The starting design is a nanobody directed at a PilT domain protein from Leptospiraceae. It meets the target with all three CDR loops and part of its framework.

Target sequence: MTYLLDTRALIWFLTEPKKISGKTMKRLLMPETSVYFSSISFWEISLKFSIGKLNLKGGGPDSLLEAAKEQGFKFITVSEQDALGFANVPRHIHSDPFDRMLIWQAVSRGLTLVSAEAQLSEYQALGLKWVW

Starting nanobody: QVQLQESGGGLVQAGGSLRLSCAASGNGRRLAIAGWYRQAPGKERELVAGINGNGFTYYADSVKGRFTISRDNAKNTVYLQMNSLKPEDTAVYYCAVRMYNRGSINSVKTYWGQGTQVTVSS

Predicted complex (target, then binder):
Amino acid sequence: MTYLLDTRALIWFLTEPKKISGKTMKRLLMPETSVYFSSISFWEISLKFSIGKLNLKGGGPDSLLEAAKEQGFKFITVSEQDALGFANVPRHIHSDPFDRMLIWQAVSRGLTLVSAEAQLSEYQALGLKWVW
Amino acid sequence: QVQLQESGGGLVQAGGSLRLSCAASGNGRRLAIAGWYRQAPGKERELVAGINGNGFTYYADSVKGRFTISRDNAKNTVYLQMNSLKPEDTAVYYCAVRMYNRGSINSVKTYWGQGTQVTVSS
Repeated sequence: MTYLLDTRALIWFLTEPKKISGKTMKRLLMPETSVYFSSISFWEISLKFSIGKLNLKGGGPDSLLEAAKEQGFKFITVSEQDALGFANVPRHIHSDPFDRMLIWQAVSRGLTLVSAEAQLSEYQALGLKWVW
Repeated sequence: QVQLQESGGGLVQAGGSLRLSCAASGNGRRLAIAGWYRQAPGKERELVAGINGNGFTYYADSVKGRFTISRDNAKNTVYLQMNSLKPEDTAVYYCAVRMYNRGSINSVKTYWGQGTQVTVSS
């Protein structure tokens, strides 16, 4: 099973594990599981940190990135296919461009999105698979 | 090549304790996520306890409060302290570890131990 963490799930796994469900924590700790995180999440984290809307204990976004790598999570960047294919994600359902890009990265790569977000059923027609 | 050395299994009376150990030989790789699985006869293998790179843990409901997972990063070793053992804890226990190279993004591999028998007598 191959997962992509959304930004909130990534932050919670690394800093506030009590907010992760026991089922999701179990999934992420299985050694046969491939887990990805995206540069889109770190763009969002850096933005929110820089404007005071995200508090990170420890060392800020750079330290969080190193913690993510230390889990053996795999990093994906924004490709030209991601940038162009983003247009396939409906805007009316979810306005946040970070979340929409993560949804597209999951759909386009056949990854299962790990997210507590309530609105994800609206993306099933796009081919989104998701768990919490 | 990474090799895992599991130890600490055996026969113990109900209410007793065992400590399982799983040491990964280095090759410049470091311990990322690790866990202990068990498989009893006729049952599916289950994750019993897990620990991430930050030391945050997961426990199956059946072992909460009795088992403790821990790690020693300097030795690339993960431990499972099993207290208040019950006959239903009887199983083959497997260490599983994800290893990574510092400075080499996406350089990860997962390794499994050979398994160690834990038998809890009434």

All structures and outcomes here are computed predictions, untested by experiment. Residues are numbered sequentially along each chain, not by an antibody scheme.

In CDR1, Ile33 rests against the target's Leu29, Gln71 and Phe73. CDR2 lies across the target helices bearing Phe13, Met25 and Gln71, while CDR3 reaches from the target's Pro31 loop to its Phe75 strand. Framework residues Tyr37 and Trp112 also meet that loop. Each design is built on, and compared with, the best so far, called the baseline.

Q: If you try I33L with F56W in the binder, what do you anticipate for binding?

A: A predicted decline. Leu33 keeps the target's Leu29 but lets go of Gln71 and Phe73. In CDR2, Trp56 keeps the target's Pro17 and trades Leu14 and Thr15 for Lys18 and Met25. Both positions stay hydrophobic, so shape may be the problem at either.

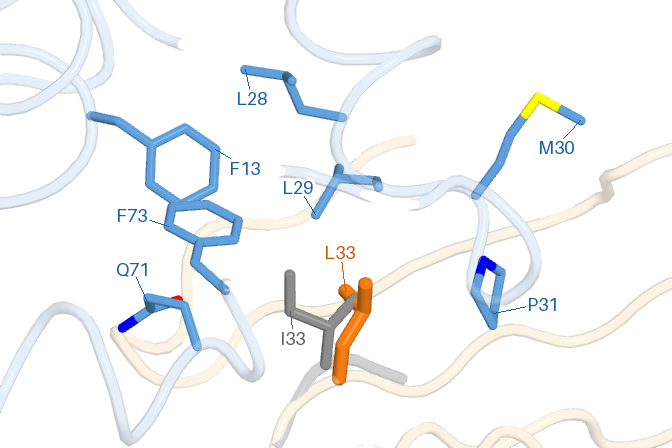
I33L, with the old side chain gray, the new one orange, and target residues including Leu29, Gln71 and Phe73 blue. Here and below, any dashes link polar atoms that lie close in one sampled model; the text follows the consensus of the predictions, so the two can differ.

Q: Were the binder to carry G53N and R98V, how would it fare?

A: Likely on par with the baseline. In CDR2, Asn53 hydrogen-bonds to the target's Glu70 backbone, replacing a bond to Gln71. In CDR3, Val98 gives up arginine's bonds to the target backbone at Met30, Pro31 and Thr33 but rests on Pro31 and Gly72. Gains and losses may cancel.

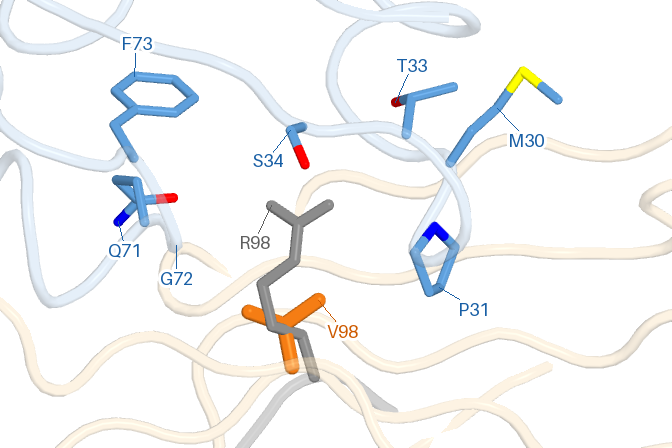
R98V beside the target's Met30, Pro31, Thr33 and Gly72.

Q: A colleague asks how N52Y with V108P compares with the baseline. What is your opinion?

A: It is predicted to bind more poorly. In CDR2, Tyr52 keeps the target's Phe13 and reaches Met25 and Leu29 but leaves Gln71, which also loses its hydrogen bond from the binder's Asn54. In CDR3, Pro108 adds contact with the target's Lys74. The ring may displace its loop or proline may restrict the backbone; the two cannot be separated.

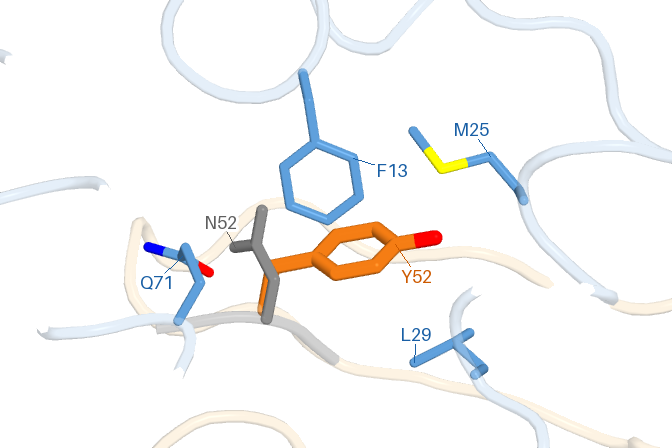
N52Y among the target's Phe13, Met25, Leu29 and Gln71.

Q: What consequence do you predict for F56W alone?

A: Probably weaker engagement. Phenylalanine lies against the target's Leu14, Thr15 and Pro17, whereas tryptophan keeps only Pro17. The larger ring seems to fit this surface poorly, which may also contribute to the decline seen when it accompanies I33L.

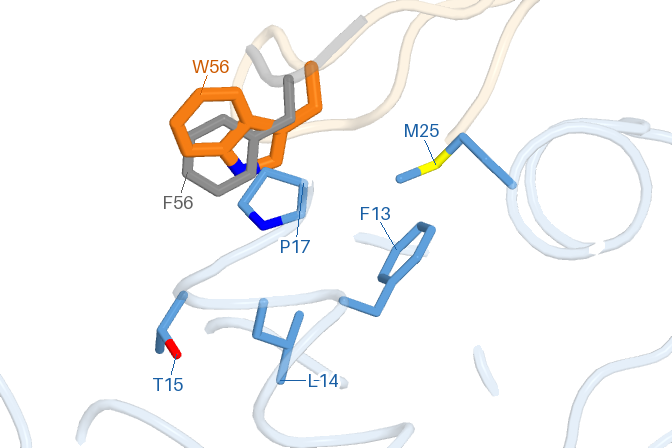
F56W near the target's Leu14, Thr15 and Pro17.

Q: Weaker or stronger: the binder with T57I and Y58G?

A: Neither, by prediction. Position 57 in CDR2 only grazes the target either way. Removing the Tyr58 ring gives up packing against the target's Met25, Lys26 and Leu29, while framework Arg45 gains a salt bridge to the target's Glu32, perhaps compensating.

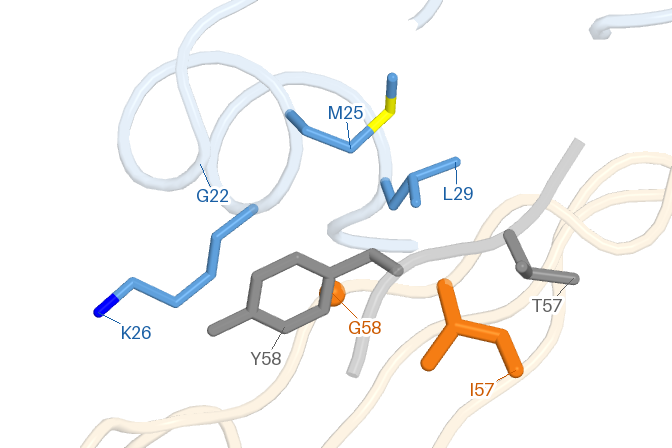
Y58G and T57I by the target's Met25, Lys26 and Leu29.

Q: If you try G53A, what outcome do you anticipate?

A: A large improvement in predicted binding, and this becomes the baseline. Ala53 keeps its backbone hydrogen bond to the target's Gln71 and adds packing against Glu70. Elsewhere, the binder's Tyr37, Leu47 and Asn52 settle against the target's Glu32, Met30 and Leu29, respectively. Alanine adds one methyl group and allows fewer backbone shapes than glycine, so it plausibly fills a small gap and steadies CDR2.

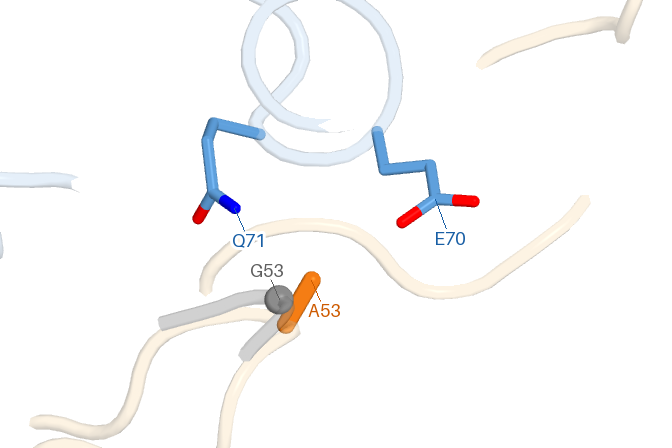
G53A beside the target's Glu70 and Gln71.

Q: Were the binder to carry N106M, how would it compare?

A: Likely level with the baseline. This CDR3 residue exchanges a hydrogen bond to the target's Phe75 backbone for packing against Lys69. Lysine's long carbon stem can suit methionine, and the trade appears even.

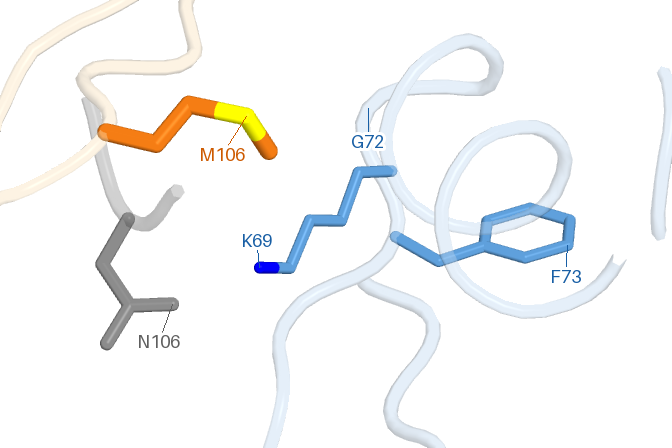
N106M near the target's Lys69, Gly72 and Phe73, with the old binder laid onto the new pose.

Q: A colleague wonders whether I105V changes binding. What do you think?

A: Predicted binding is comparable. The shorter CDR3 side chain stays against the target's Lys69 but no longer reaches Phe75, suggesting that this contact is dispensable.

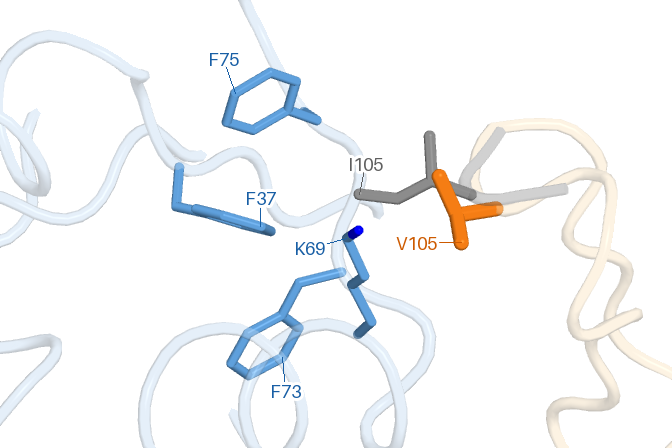
I105V by the target's Phe37, Lys69 and Phe75.

Q: What do you predict for target engagement with I33P and R102S?

A: Probably much weaker engagement. In the baseline, Ile33 nestles among the target's Leu29, Pro31, Gln71 and Phe73, while Arg102 in CDR3 merely brushes Glu66. The mutant cannot be placed reliably, so its contacts are unknown. Proline is the likelier culprit, since it replaces a central side chain and constrains the backbone, but neither mutation is tested alone.

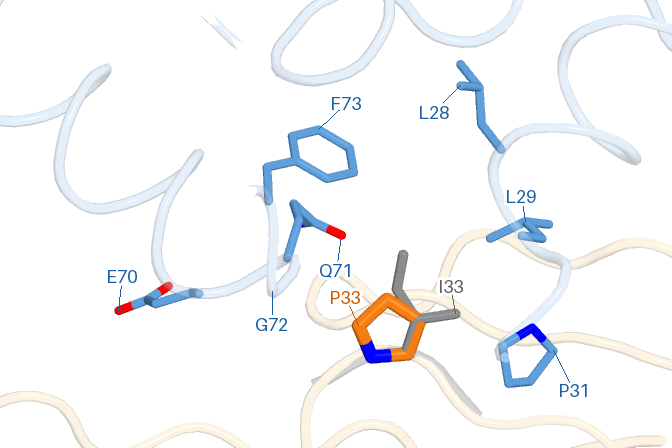
I33P with the target's Leu29, Pro31, Gln71 and Phe73.

Q: Weaker or stronger: the binder with G50L?

A: Far weaker, as modelled. Gly50 in CDR2 hardly meets the target's Leu29. Leucine presses on both Leu29 and Pro31, but the binder's Ile33, Tyr37 and Leu47 lose packing on the target's Phe73, Glu32 and Met30, respectively. The added bulk seems to wedge the surfaces apart.

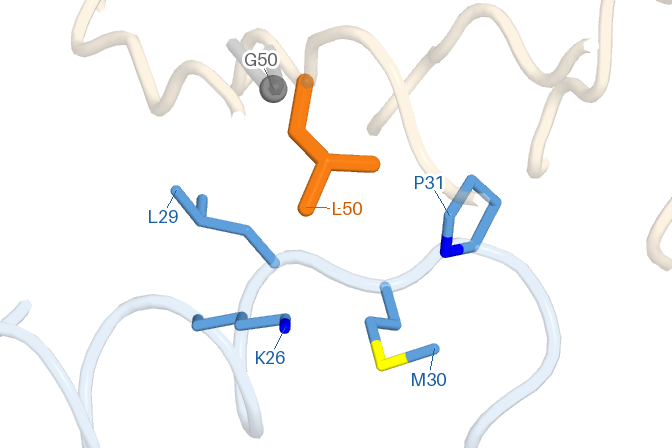
G50L facing the target's Leu29, Met30 and Pro31.

Q: If you try Y100F, what do you expect?

A: Essentially no change in predicted binding. Either ring in CDR3 leans on the target's Glu70, so the hydroxyl appears unnecessary. The binder's Ile105 slips off the target's Phe75, again without evident cost.

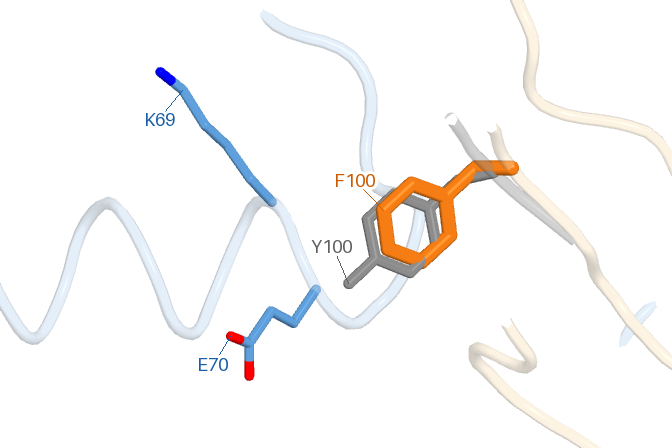
Y100F beside the target's Lys69 and Glu70.

Q: Were the binder to carry A32G and F56S, how would it fare?

A: Likely about as well as the baseline. Gly32 in CDR1 loses its packing on the target's Gln71, and Ser56 only skims Pro17. A new backbone-to-backbone hydrogen bond between the binder's Ile33 and the target's Gln71 may offset these losses.

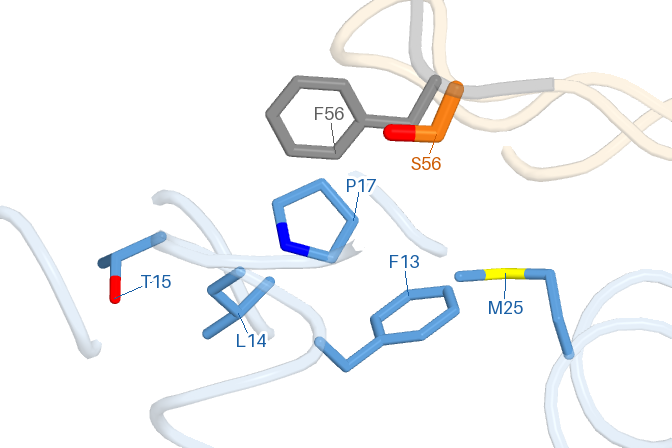
F56S near the target's Phe13, Pro17 and Met25.

Q: A colleague asks whether T110D helps or hurts. What would you say?

A: It is expected to weaken binding. This CDR3 residue still lies on the target's Pro31 and Glu32, but its hydrogen bond moves from the backbone of the first to that of the second. The binder's Tyr37 loses its hold on Glu32. Placing one carboxylate beside another may be unfavorable here.

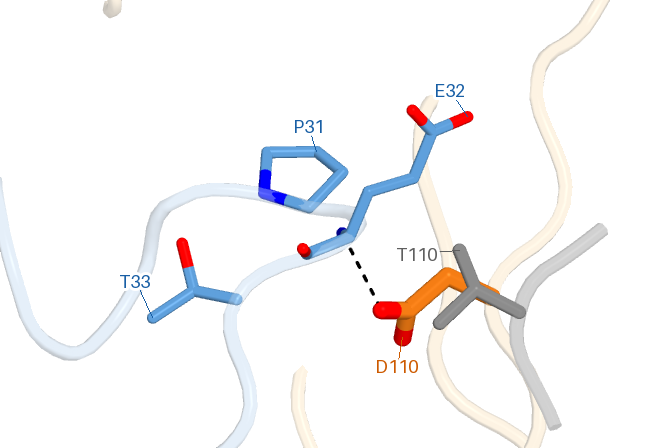
T110D against the target's Pro31, Glu32 and Thr33.

Q: What consequence do you predict for R98G?

A: Probably no change in engagement. Arg98 hydrogen-bonds to the target backbone at Met30, Pro31, Thr33 and Gln71, while glycine has only a glancing contact with Pro31. The contacts do not explain why so much can go at no apparent cost.

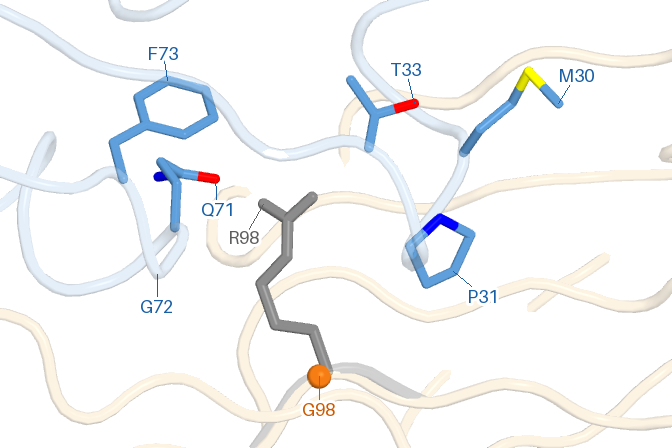
R98G with the target's Met30, Pro31, Thr33 and Gln71.

Q: Weaker or stronger: the binder with N52S and F56T?

A: Stronger, by prediction, and both mutations join G53A in the baseline. Ser52 keeps the target's Phe13 while releasing Leu29 and Gln71, and Thr56 touches Met25 as well as Pro17. The binder's Ala53 now also packs against Gln71, although Asn54 loses its hydrogen bonds to the target. Smaller side chains may let CDR2 seat more comfortably, but the credit belongs to the pair.

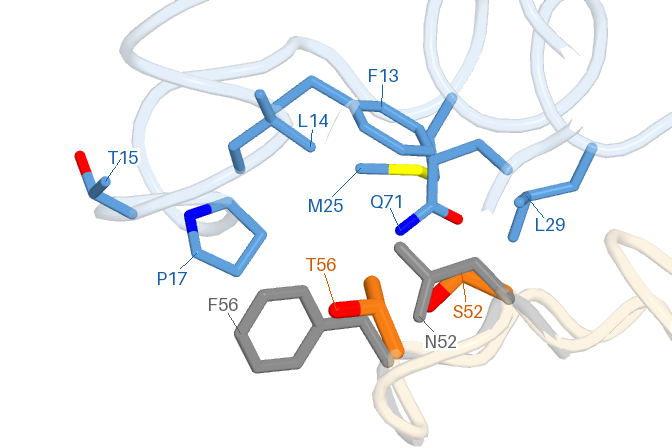
F56T and N52S among the target's Phe13, Pro17, Met25 and Gln71.

Q: If you try A34K with T56S, what do you anticipate?

A: A decline in computed binding. Lys34 in CDR1 scarcely reaches the target's Pro31 and forms no salt bridge across the interface. Ser56 keeps the target's Met25 but loses Pro17, and the binder's Tyr37 loses its hydrogen bond to Glu32. Serine at 56 is tolerated in an earlier pairing, so lysine may be responsible, though this is unproven.

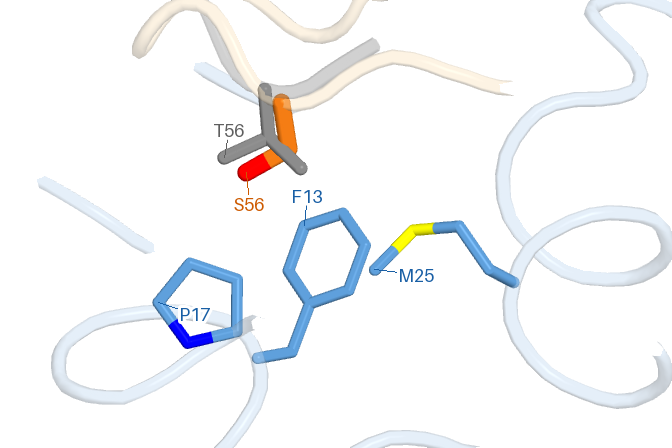
T56S near the target's Phe13, Pro17 and Met25.

Q: Were the binder to carry N54G, how would it do?

A: Likely on par with the baseline. Asn54 in CDR2 now only brushes the target's Leu14 and Gln71, and glycine still grazes Gln71, so there seems little to lose.

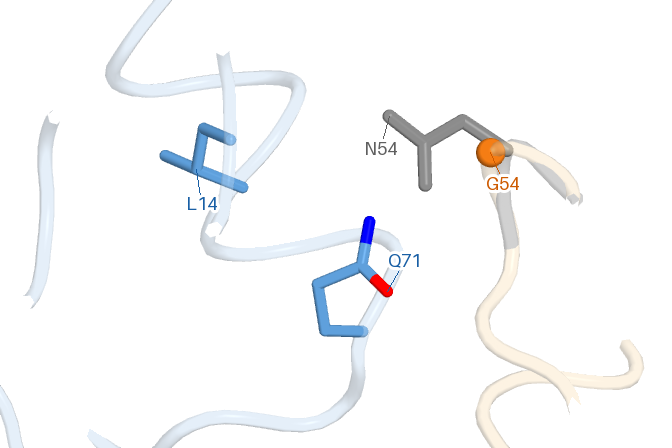
N54G by the target's Leu14 and Gln71.

Q: A colleague wants your opinion of A53L with A96W. How does it compare?

A: It is predicted to bind far more poorly. Leu53 keeps its contact with the target's Glu70 and its backbone bond to Gln71, but no longer packs against Gln71. In CDR3, Trp96 spreads beyond the target's Pro31 onto Leu29 and Met30, while the binder's Ile33 loses Pro31 and Phe73. This resembles the apparent crowding with G50L, though either mutation could contribute.

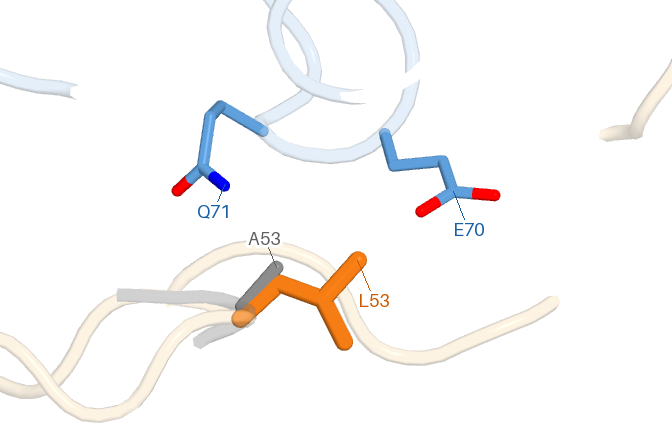
A53L beside the target's Glu70 and Gln71.

The best design overall carries N52S, G53A and F56T. It is predicted to bind far better than the starting nanobody, with a confidently modelled interface.

Final sequence: QVQLQESGGGLVQAGGSLRLSCAASGNGRRLAIAGWYRQAPGKERELVAGISANGTTYYADSVKGRFTISRDNAKNTVYLQMNSLKPEDTAVYYCAVRMYNRGSINSVKTYWGQGTQVTVSS

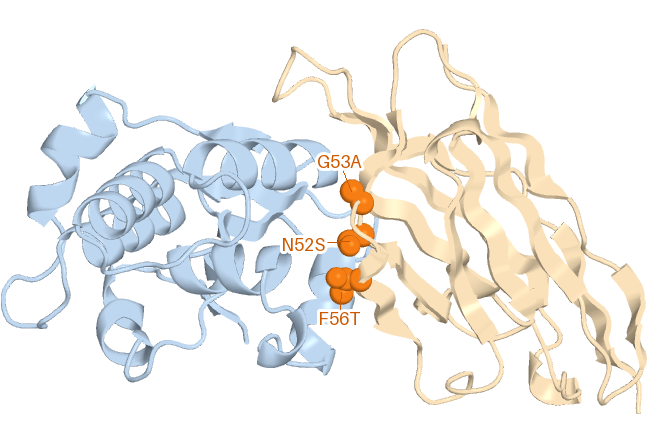
The final complex, with the target pale blue, the binder pale orange, and the N52S, G53A and F56T side chains as orange spheres.

For this target, the predictions favor a close fit made with compact side chains. The clearest preference is alanine at binder position 53, against the target's Glu70 and Gln71. Small polar residues, Ser52 and Thr56 together, suit the target's Phe13, Pro17 and Met25 surface. The favored designs also keep the hydrophobic Ile33 against the target's Leu29 and Phe73, Tyr37 hydrogen-bonded to Glu32, and the neutral Thr110 on Pro31.

Binder positions 54, 98, 100, 105 and 106 each tolerate a substitution, even where hydrogen bonds disappear. The predictions disfavor bulk at 50, tryptophan at 56 and a negative charge at 110. Paired mutations also suggest, less certainly, avoiding proline at 33 and large side chains at 34, 52, 53 and 96.